# Editing an antibody against a bacterial PIN-family toxin

Our target was a bacterial protein of the PIN family, the putative toxin of a toxin-antitoxin system.

Here is its sequence: MKIIFDTNILISAALKGGKPKSAISLVIASSRFVWIASDVIIQEYKEVLNRPKLKLPATTKQEWLEMIDLAVKLIDVSITVDFPRDRKDAKFLVCAIASNADYLVTGDRDFEEILDLGVTQVVTVSQFLELIEDK

And here is the antibody Fv we started from: VH: EVQLVQSGAEVKKPGESLKISCKGSGYSFTKSAIGWVRQMPGKGLEWMGYILISLSFIRYSEKFKVQVTISADKSISTAYLQWSSLKASDTAMYYCARTYRKGGRGLGLDVWGQGTLVTVSS VL: DIVMTQTPLSLSVTPGQPASISCRSSQSLSENDKRSYLHWYLQKPGQSPQLLIYEGSKRFSGVPDRFSGSGSGTDFTLKISRVEAEDVGVYYCMQDLNTYLTFGQGTKVEIK

Predicted starting complex, target first:
Amino acid sequence: MKIIFDTNILISAALKGGKPKSAISLVIASSRFVWIASDVIIQEYKEVLNRPKLKLPATTKQEWLEMIDLAVKLIDVSITVDFPRDRKDAKFLVCAIASNADYLVTGDRDFEEILDLGVTQVVTVSQFLELIEDK
Amino acid sequence: EVQLVQSGAEVKKPGESLKISCKGSGYSFTKSAIGWVRQMPGKGLEWMGYILISLSFIRYSEKFKVQVTISADKSISTAYLQWSSLKASDTAMYYCARTYRKGGRGLGLDVWGQGTLVTVSS
Amino acid sequence: DIVMTQTPLSLSVTPGQPASISCRSSQSLSENDKRSYLHWYLQKPGQSPQLLIYEGSKRFSGVPDRFSGSGSGTDFTLKISRVEAEDVGVYYCMQDLNTYLTFGQGTKVEIK
């Protein structure tokens, strides 16, 4: 299953741990899932992790940067998609469509509108964790 | 050469604590998860849990969740399996094994340590 | 928990003859992308387990081509085309579909 994480989920995982860290860690650890991203999404992940205002410990930042390089599968999104380019979330929607992602995991209601993303489901961290827990 | 080298055999009494080690070499240790597998005398393999080294994320088998502690020290490329109070039923061979993920694909447990025999007897 | 069931549990083979080991899972280990989250291991006497076949059918590096894996869904097979003396030991299937791994009971292969 192909999983896209919104940048806010990554930042929450790095700063606070908790459910965001558990969700990313489970996706990394399970053969069933793959964490996917486009080049522009990877660039955003790294840019935000390097912001001095986050006050991330240098070791924590380094660990997350290394994990992104290791675990994230790069998706080619050279296809043109008719999303408004000024949408703050356009890069995630483009990646979801180009890859036929199974889930886009985001913070609550960060996506102001529900779009038809084909097979992709937009879920919160809590919804995602509930879906992937083995019973 | 990729290797996992485990600490030596242990002979213990019930109620004693124990910490056994698994040291990785020949690869980037933080790029993997280290799993622990128990083999009781004359029995099959049982997965106990793993640690995703880079994020220090630990998952236990429900059977072992309260019986052992899994940890790692990244600075010396070493994972640990620990008991606070051993029981005679903990007598077994314990293996560490690596799971390596590349682009979302796993190879299963591709590299195994030589095993650590733990004997717990009165 | 995903239960892994191997048959037979013991197998005596004349050298040079084929061997076949079955592994069944309580849930499908194959998804729409046709990947199989099923792996095969050999534990030779006195040794650690070693990976033979990963993802149902792919031979691990250095594994002889007399070993082959097949199957999908809940039914998987390991075949040895011509058993050699060095192939004796216990064979395990293992699934890693979810965050919880499970092994089959093992199949002991002996030379008669």
């Amino acid at each position: 299953m192909k999983i896209i994480f919104d940048t806010n989920i990554l930042i929450s995982a790095a700063l606070k741990g908790g459910k965001p860290k558990s969700a990313i860690s489970l996706v990394i650890a399970s053969s069933r899932f793959v964490w996917i991203a486009s080049d522009v999404i990877i660039q955003e992940y790294k840019e935000v992790l390097n912001r001095p205002k986050l006050k991330l410990p240098a070791t924590t930042k380094q660990e997350w940067l290394e994990m992104i390089d290791l675990a994230v599968k790069l998706i080619d999104v050279s296809i043109t998609v008719d999303f408004p380019r000024d949408r703050k979330d356009a890069k995630f929607l483009v990646c979801a469509i180009a890859s036929n992602a199974d889930y886009l995991v985001t913070g609550d209601r960060d996506f102001e509108e529900i779009l038809d993303l084909g097979v992709t489901q937009v879920v919160t961290v809590s919804q995602f964790l509930e879906l992937i827990e083995d019973k | 050469e990729v290797q996992l080298v485990q600490s030596g055999a242990e002979v213990k009494k019930p109620g004693e604590s124990l910490k056994i080690s698994c040291k990785g070499s020949g690869y980037s240790f933080t790029k993997s998860a280290i799993g622990w597998v128990r083999q009781m005398p004359g029995k099959g393999l049982e997965w106990m849990g793993y640690i995703l080294i880079s994020l220090s994320f630990i998952r236990y088998s429900e059977k072992f969740k309260v019986q052992v502690t899994i940890s790692a020290d990244k600075s010396i490329s070493t994972a640990y399996l620990q008991w606070s109070s051993l029981k005679a039923s903990d007598t077994a061979m314990y293996y560490c094994a690596r799971t390596y993920r590349k682009g979302g694909r796993g190879l299963g447990l591709d590299v195994w340590g030589q095993g650590t025999l733990v004997t717990v007897s009165s | 928990d995903i239960v892994m069931t191997q048959t037979p549990l013991s197998l005596s083979v004349t050298p040079g003859q084929p061997a076949s080991i079955s592994c069944r899972s309580s849930q499908s280990l194959s998804e729409n992308d046709k990947r199989s989250y099923l792996h095969w291991y050999l534990q030779k006497p006195g040794q650690s387990p070693q990976l033979l076949i990963y993802e149902g059918s792919k031979r691990f590096s250095g594994v002889p081509d007399r070993f082959s894996g097949s199957g999908s869904g809940t039914d998987f097979t390991l075949k040895i085309s011509r058993v050699e003396a060095e192939d004796v030991g216990v064979y395990y299937c293992m699934q890693d579909l979810n965050t919880y791994l499970t092994f089959g009971q093992g199949t002991k292969v002996e030379i008669k």

The site centred on the target helix from K21 to A29 and the S30–R32 loop after it, flanked by a helix bearing E63, M67 and L70. Numbering is sequential along each chain and follows no antibody convention. Keep in mind that every structure and outcome here was computed, and none was measured.

## Heavy-chain F57L

We began with heavy-chain F57L, which ranked worse than the starting design. This CDR-H2 ring had rested against target S22, S25 and L26, and with leucine the antibody could not be placed reliably. Leucine is hydrophobic too, but probably lacked the breadth to cover that helical face.

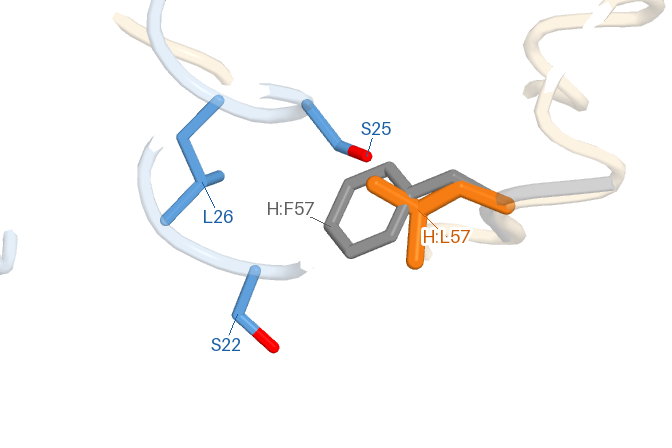
Heavy-chain F57L is overlaid on the earlier pose, with the old side chain gray, the new one orange, and target S22, S25 and L26 blue. The close-ups each come from a single predicted structure, whose polar contacts are dashed; only those that persist from model to model count as bonds in the text.

## Heavy-chain S54N/light-chain D96H

Together, heavy-chain S54N/light-chain D96H underperformed in silico. The serine had only grazed target E63 and M67, while the aspartate, in CDR-L3, had hydrogen-bonded to target S31. Losing that bond is a plausible cause, but with paired edits and an uncertain pose we cannot assign blame.

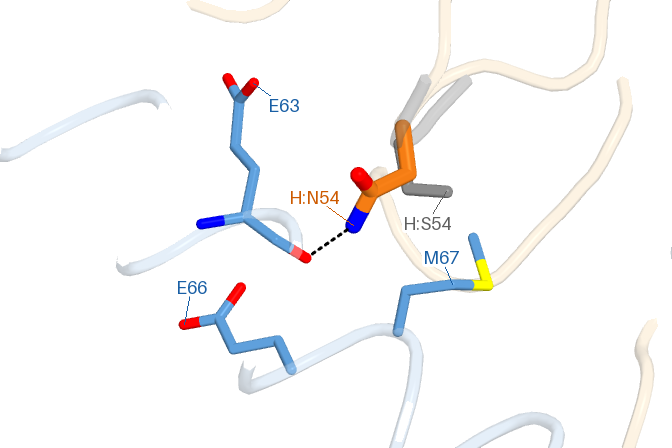
Heavy-chain S54N appears beside target E63, E66 and M67.

## Heavy-chain L52D

With heavy-chain L52D, the modelled interaction got weaker. The CDR-H2 leucine had nestled against target S25 and I28, and the variant gave no dependable complex. Aspartate presumably removed hydrophobic packing and brought a charge that was costly to bury.

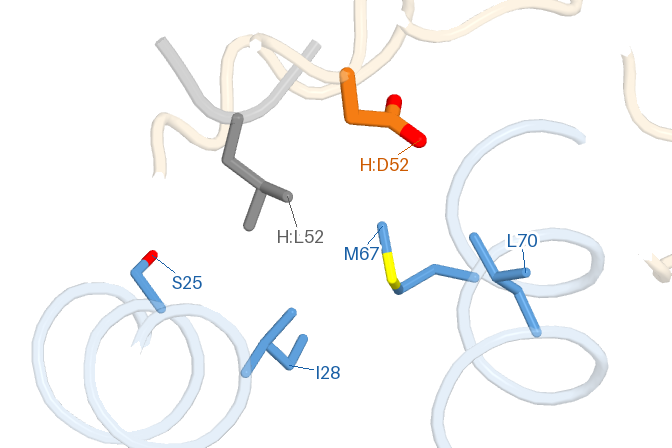
Heavy-chain L52D is shown with target S25, I28, M67 and L70.

## Heavy-chain R59F

Heavy-chain R59F was predicted to bind more weakly. This CDR-H2 arginine had leaned on target L26, so you might expect a hydrophobic ring to suit the spot. Yet the pose became uncertain, suggesting that arginine's reach, flexibility or charge mattered.

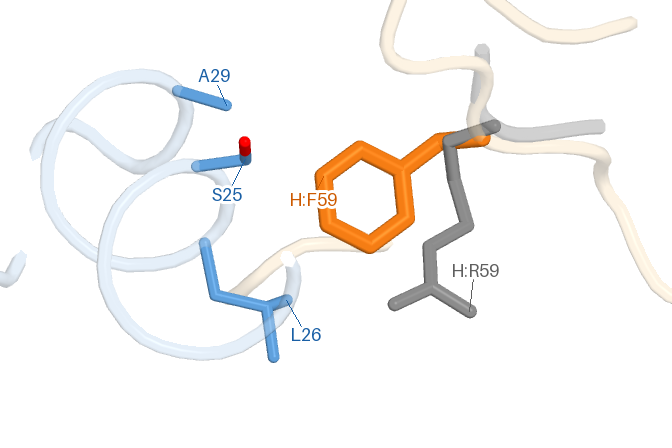
Heavy-chain R59F appears with target S25, L26 and A29.

## Heavy-chain R59D

At the same position, heavy-chain R59D also ranked worse. Again no trustworthy pose emerged. Aspartate reverses the charge and lacks the long stalk that could lie along target L26, so both replacements pointed toward a long, positive side chain.

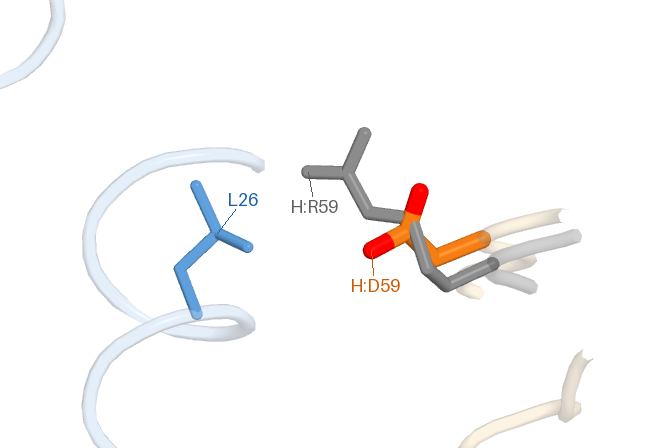
Heavy-chain R59D is drawn next to target L26.

## Light-chain D96N

Light-chain D96N weakened the modelled interaction. Asparagine could in principle have kept aspartate's hydrogen bond to target S31, but the antibody's placement was doubtful. Since the two are nearly the same shape, the charged acceptor may have been what counted.

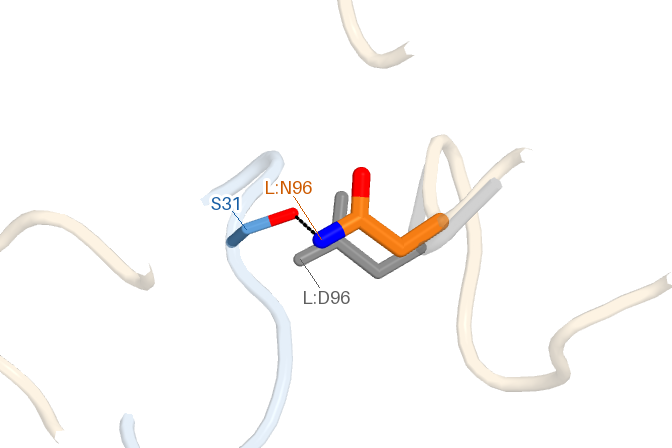
Light-chain D96N is drawn next to target S31.

## Heavy-chain S54H

Heavy-chain S54H ranked about the same. Where serine had skimmed target E63 and M67, histidine packed against both and hydrogen-bonded to the E63 backbone. Heavy-chain L55 also reached target M67. Notice that these extra contacts brought no predicted benefit, and the edit was dropped.

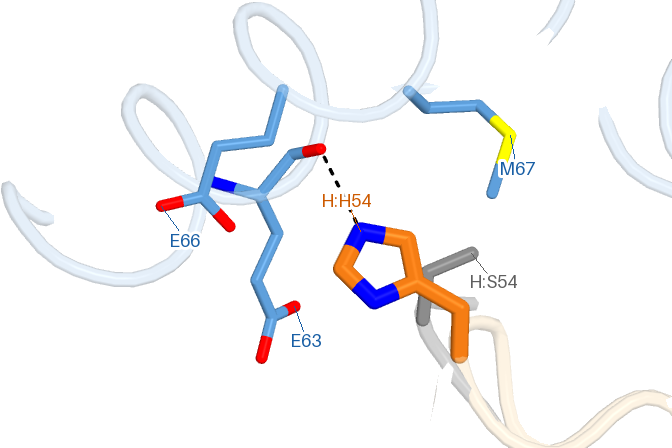
Heavy-chain S54H appears beside target E63, E66 and M67.

## Light-chain Y37S

Light-chain Y37S left predicted binding essentially unchanged. The CDR-L1 tyrosine had lain against target S31 and R32. Serine instead hydrogen-bonded to target S31, and light-chain D96 added a backbone hydrogen bond there, perhaps offsetting the lost packing. The starting design remained the best design so far.

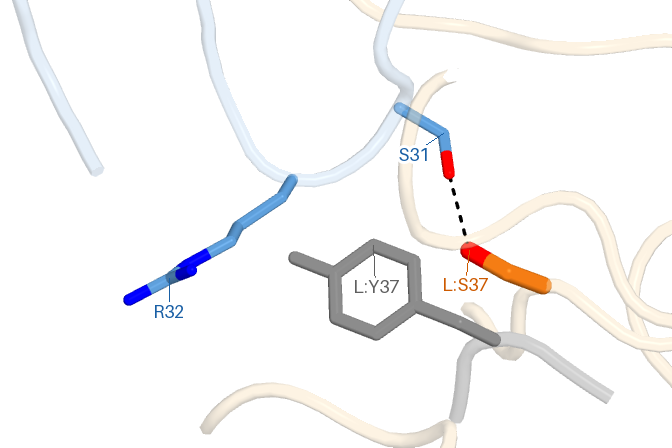
Light-chain Y37S is shown with target S31 and R32.

## Light-chain S36T

Next door, light-chain S36T underperformed in silico. The serine had made no lasting contact with the target, yet threonine left the pose unresolved. The contacts did not explain this, though an added methyl group might have disturbed the loop.

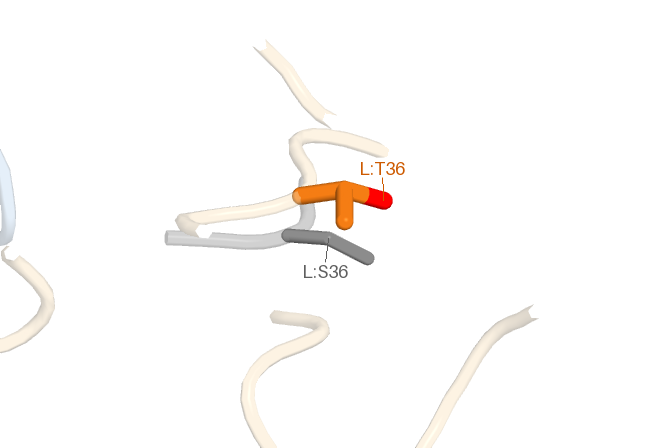
Light-chain S36T is shown with no target residue near enough to draw.

## Heavy-chain Y100Q

In CDR-H3, heavy-chain Y100Q ranked worse. The tyrosine had only brushed target L70, and the glutamine variant could not be placed with confidence. So light a contact hardly accounts for the result; the ring may have supported the antibody's own loop.

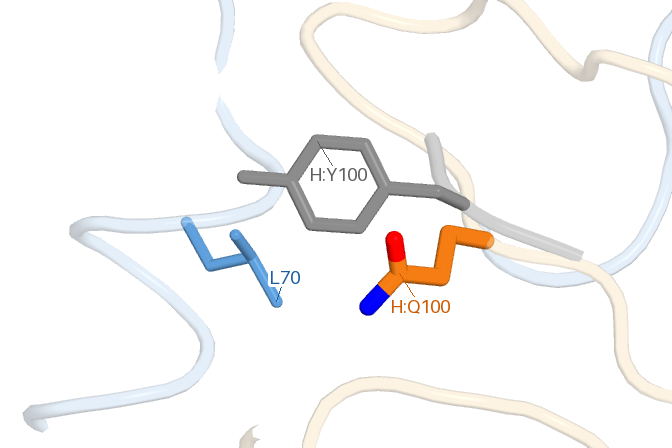
Heavy-chain Y100Q appears near target L70.

## Heavy-chain R101K

Heavy-chain R101K was predicted to bind far more tightly. Arginine had touched target A29 and hydrogen-bonded to its backbone, whereas lysine bonded to the backbone of target V27, I28, S30 and F33 and packed against S30. Heavy-chain S54 and L55 also settled against target M67, although light-chain L97 lost its backbone hydrogen bond to target S30.

Why would such a conservative edit do so much? The end of a helix exposes carbonyl oxygens, and lysine's compact ammonium group probably fitted among them better than arginine's broad, flat tip. This became the best design so far.

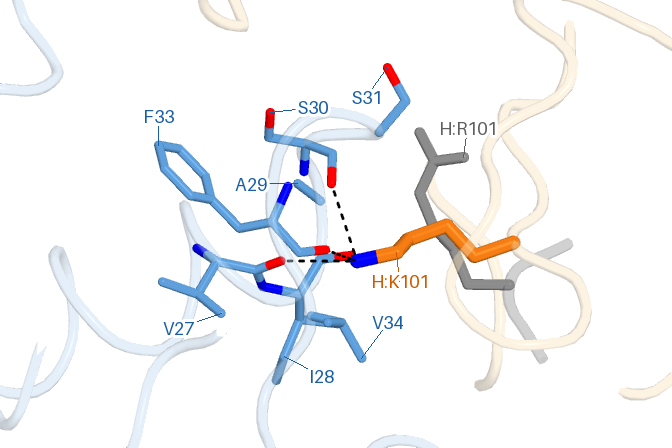
Heavy-chain R101K is shown with target V27, I28, A29, S30, S31, F33 and V34.

## Heavy-chain G108A

On that background, heavy-chain G108A ranked better and was carried forward. The CDR-H3 glycine had had no consistent target contact, and alanine just reached target S31. Light-chain L97 gained a backbone hydrogen bond to target R32, while heavy-chain K101 stopped packing against target S30. With so little direct contact, alanine may have helped by stiffening the loop.

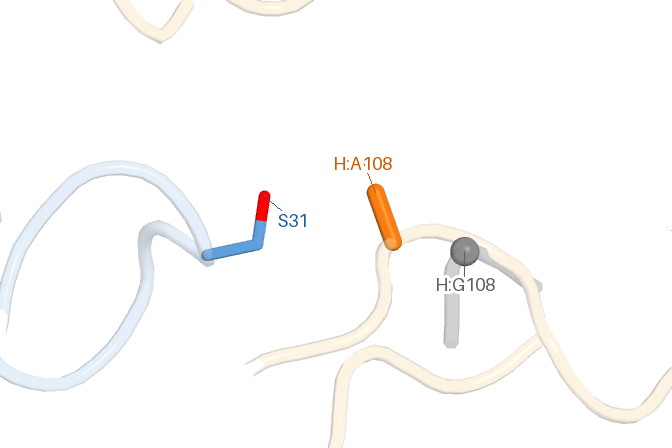
Heavy-chain G108A is drawn beside target S31.

## Heavy-chain K31H

Heavy-chain K31H made no real difference to the ranking and was not kept. Both lysine and histidine rested on target L70, so this CDR-H1 contact seemed to tolerate different shapes.

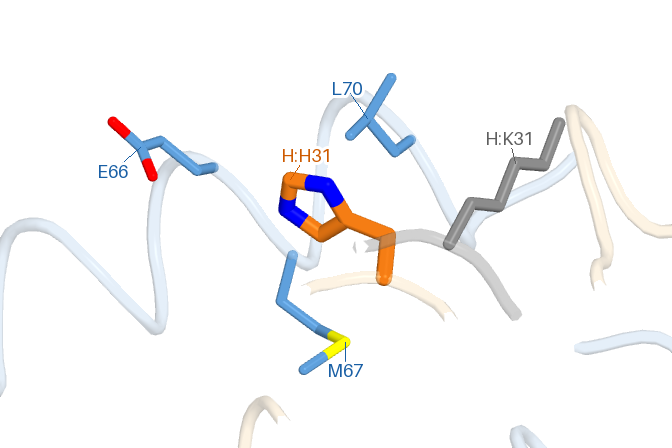
Heavy-chain K31H appears with target E66, M67 and L70.

## Heavy-chain Y50K/light-chain Y37W

The pair heavy-chain Y50K/light-chain Y37W underperformed the best design so far in silico. Lysine traded tyrosine's packing on target A29 for a hydrogen bond to its backbone, and tryptophan covered target S31 as well as R32. Meanwhile heavy-chain L55 shifted from target M67 to S25, and heavy-chain R59 left target L26. Lost hydrophobic packing may have outweighed the gains, but this step did not separate the edits.

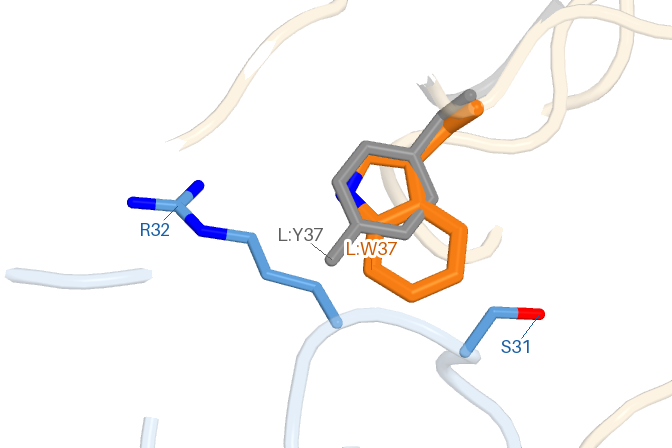
Light-chain Y37W is shown with target S31 and R32, with the old binder overlaid on the new pose.

## Heavy-chain A33G/light-chain T99I

With heavy-chain A33G/light-chain T99I, the modelled interaction got weaker. Glycine gave up alanine's contact with target A29, and isoleucine met A29 where threonine had met target L26. Heavy-chain L52 and R59 lost target A29 and L26, respectively, and light-chain L97 lost its bond to target R32. The pair appeared to loosen the fit around the helix, though either edit could have been responsible.

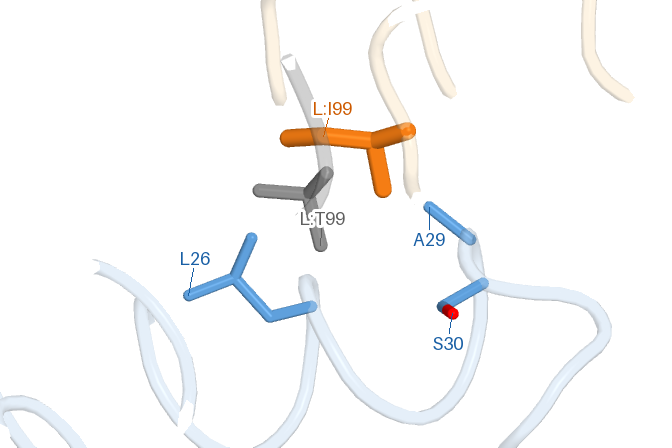
Light-chain T99I appears with target L26, A29 and S30.

## Heavy-chain S54G/light-chain Y37F

Heavy-chain S54G/light-chain Y37F outperformed the best design so far in silico, and both edits were kept. Serine had grazed target I28 and M67, and glycine grazed E63 and M67. Phenylalanine preserved tyrosine's packing against target R32, while nearby light-chain R35 gained a hydrogen bond to the target S31 backbone. Trimming these side chains may have let the loops settle, but neither edit can take the credit alone.

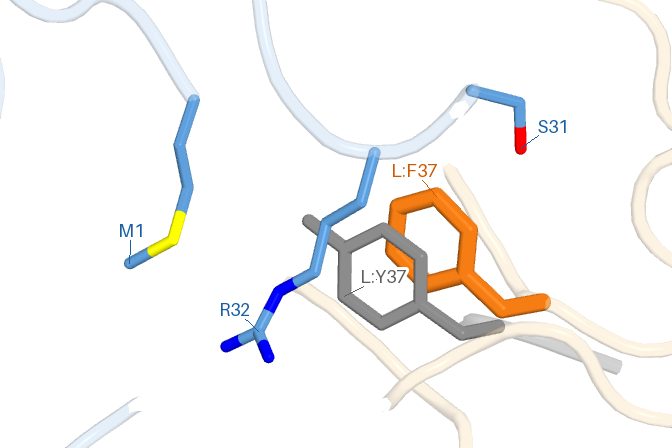
Light-chain Y37F is shown with target M1, S31 and R32.

## Heavy-chain F57L on the edited background

Tried again here, heavy-chain F57L ranked far worse and was discarded. The ring had still spanned target S22, S25 and L26, and leucine again left no reliable pose. Gains elsewhere apparently could not replace that packing.

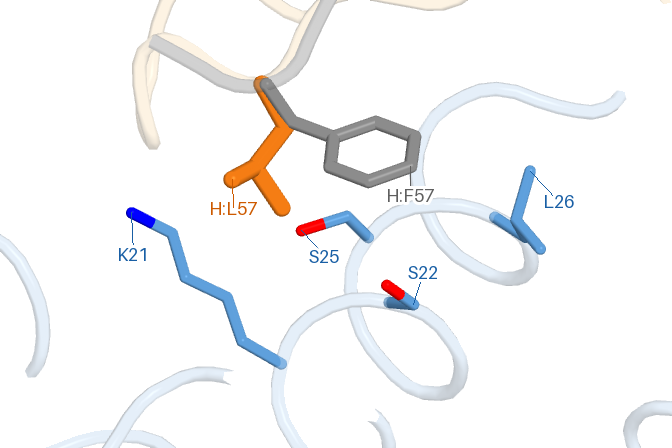
Heavy-chain F57L is overlaid on the earlier pose beside target K21, S22, S25 and L26.

## Heavy-chain S54G/R101K/G108A with light-chain Y37F

The best design overall carried heavy-chain S54G/R101K/G108A and light-chain Y37F. It ranked far better than the start, with a confidently predicted interface.

Here is its sequence: VH: EVQLVQSGAEVKKPGESLKISCKGSGYSFTKSAIGWVRQMPGKGLEWMGYILIGLSFIRYSEKFKVQVTISADKSISTAYLQWSSLKASDTAMYYCARTYKKGGRGLALDVWGQGTLVTVSS VL: DIVMTQTPLSLSVTPGQPASISCRSSQSLSENDKRSFLHWYLQKPGQSPQLLIYEGSKRFSGVPDRFSGSGSGTDFTLKISRVEAEDVGVYYCMQDLNTYLTFGQGTKVEIK

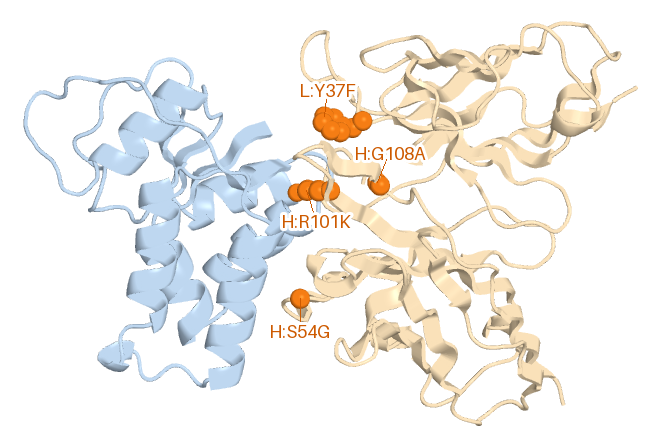
The whole final complex shows the target in pale blue, the binder in pale orange, and side chains that differ from the start as orange spheres.

So what did this target want from a binder? Above all, the predictions favored lysine at heavy-chain 101, bonding to the target backbone where the helix ended. Along that helix they favored aromatic heavy-chain F57, hydrophobic heavy-chain L52, and long, positive heavy-chain R59, which in the final model also formed a salt bridge with target E133.

At the target loop, they favored light-chain D96 as a charged partner for target S31, with a small alanine nearby at heavy-chain 108. Heavy-chain 31 and 54 and light-chain 37 were more tolerant, with glycine and phenylalanine preferred as a pair at the latter two.

The predictions argued against shrinking the heavy-chain F57 ring, putting acidic residues against the helix face, neutralizing light-chain D96, or assuming that residues with little target contact, such as heavy-chain Y100 and light-chain S36, were free to change.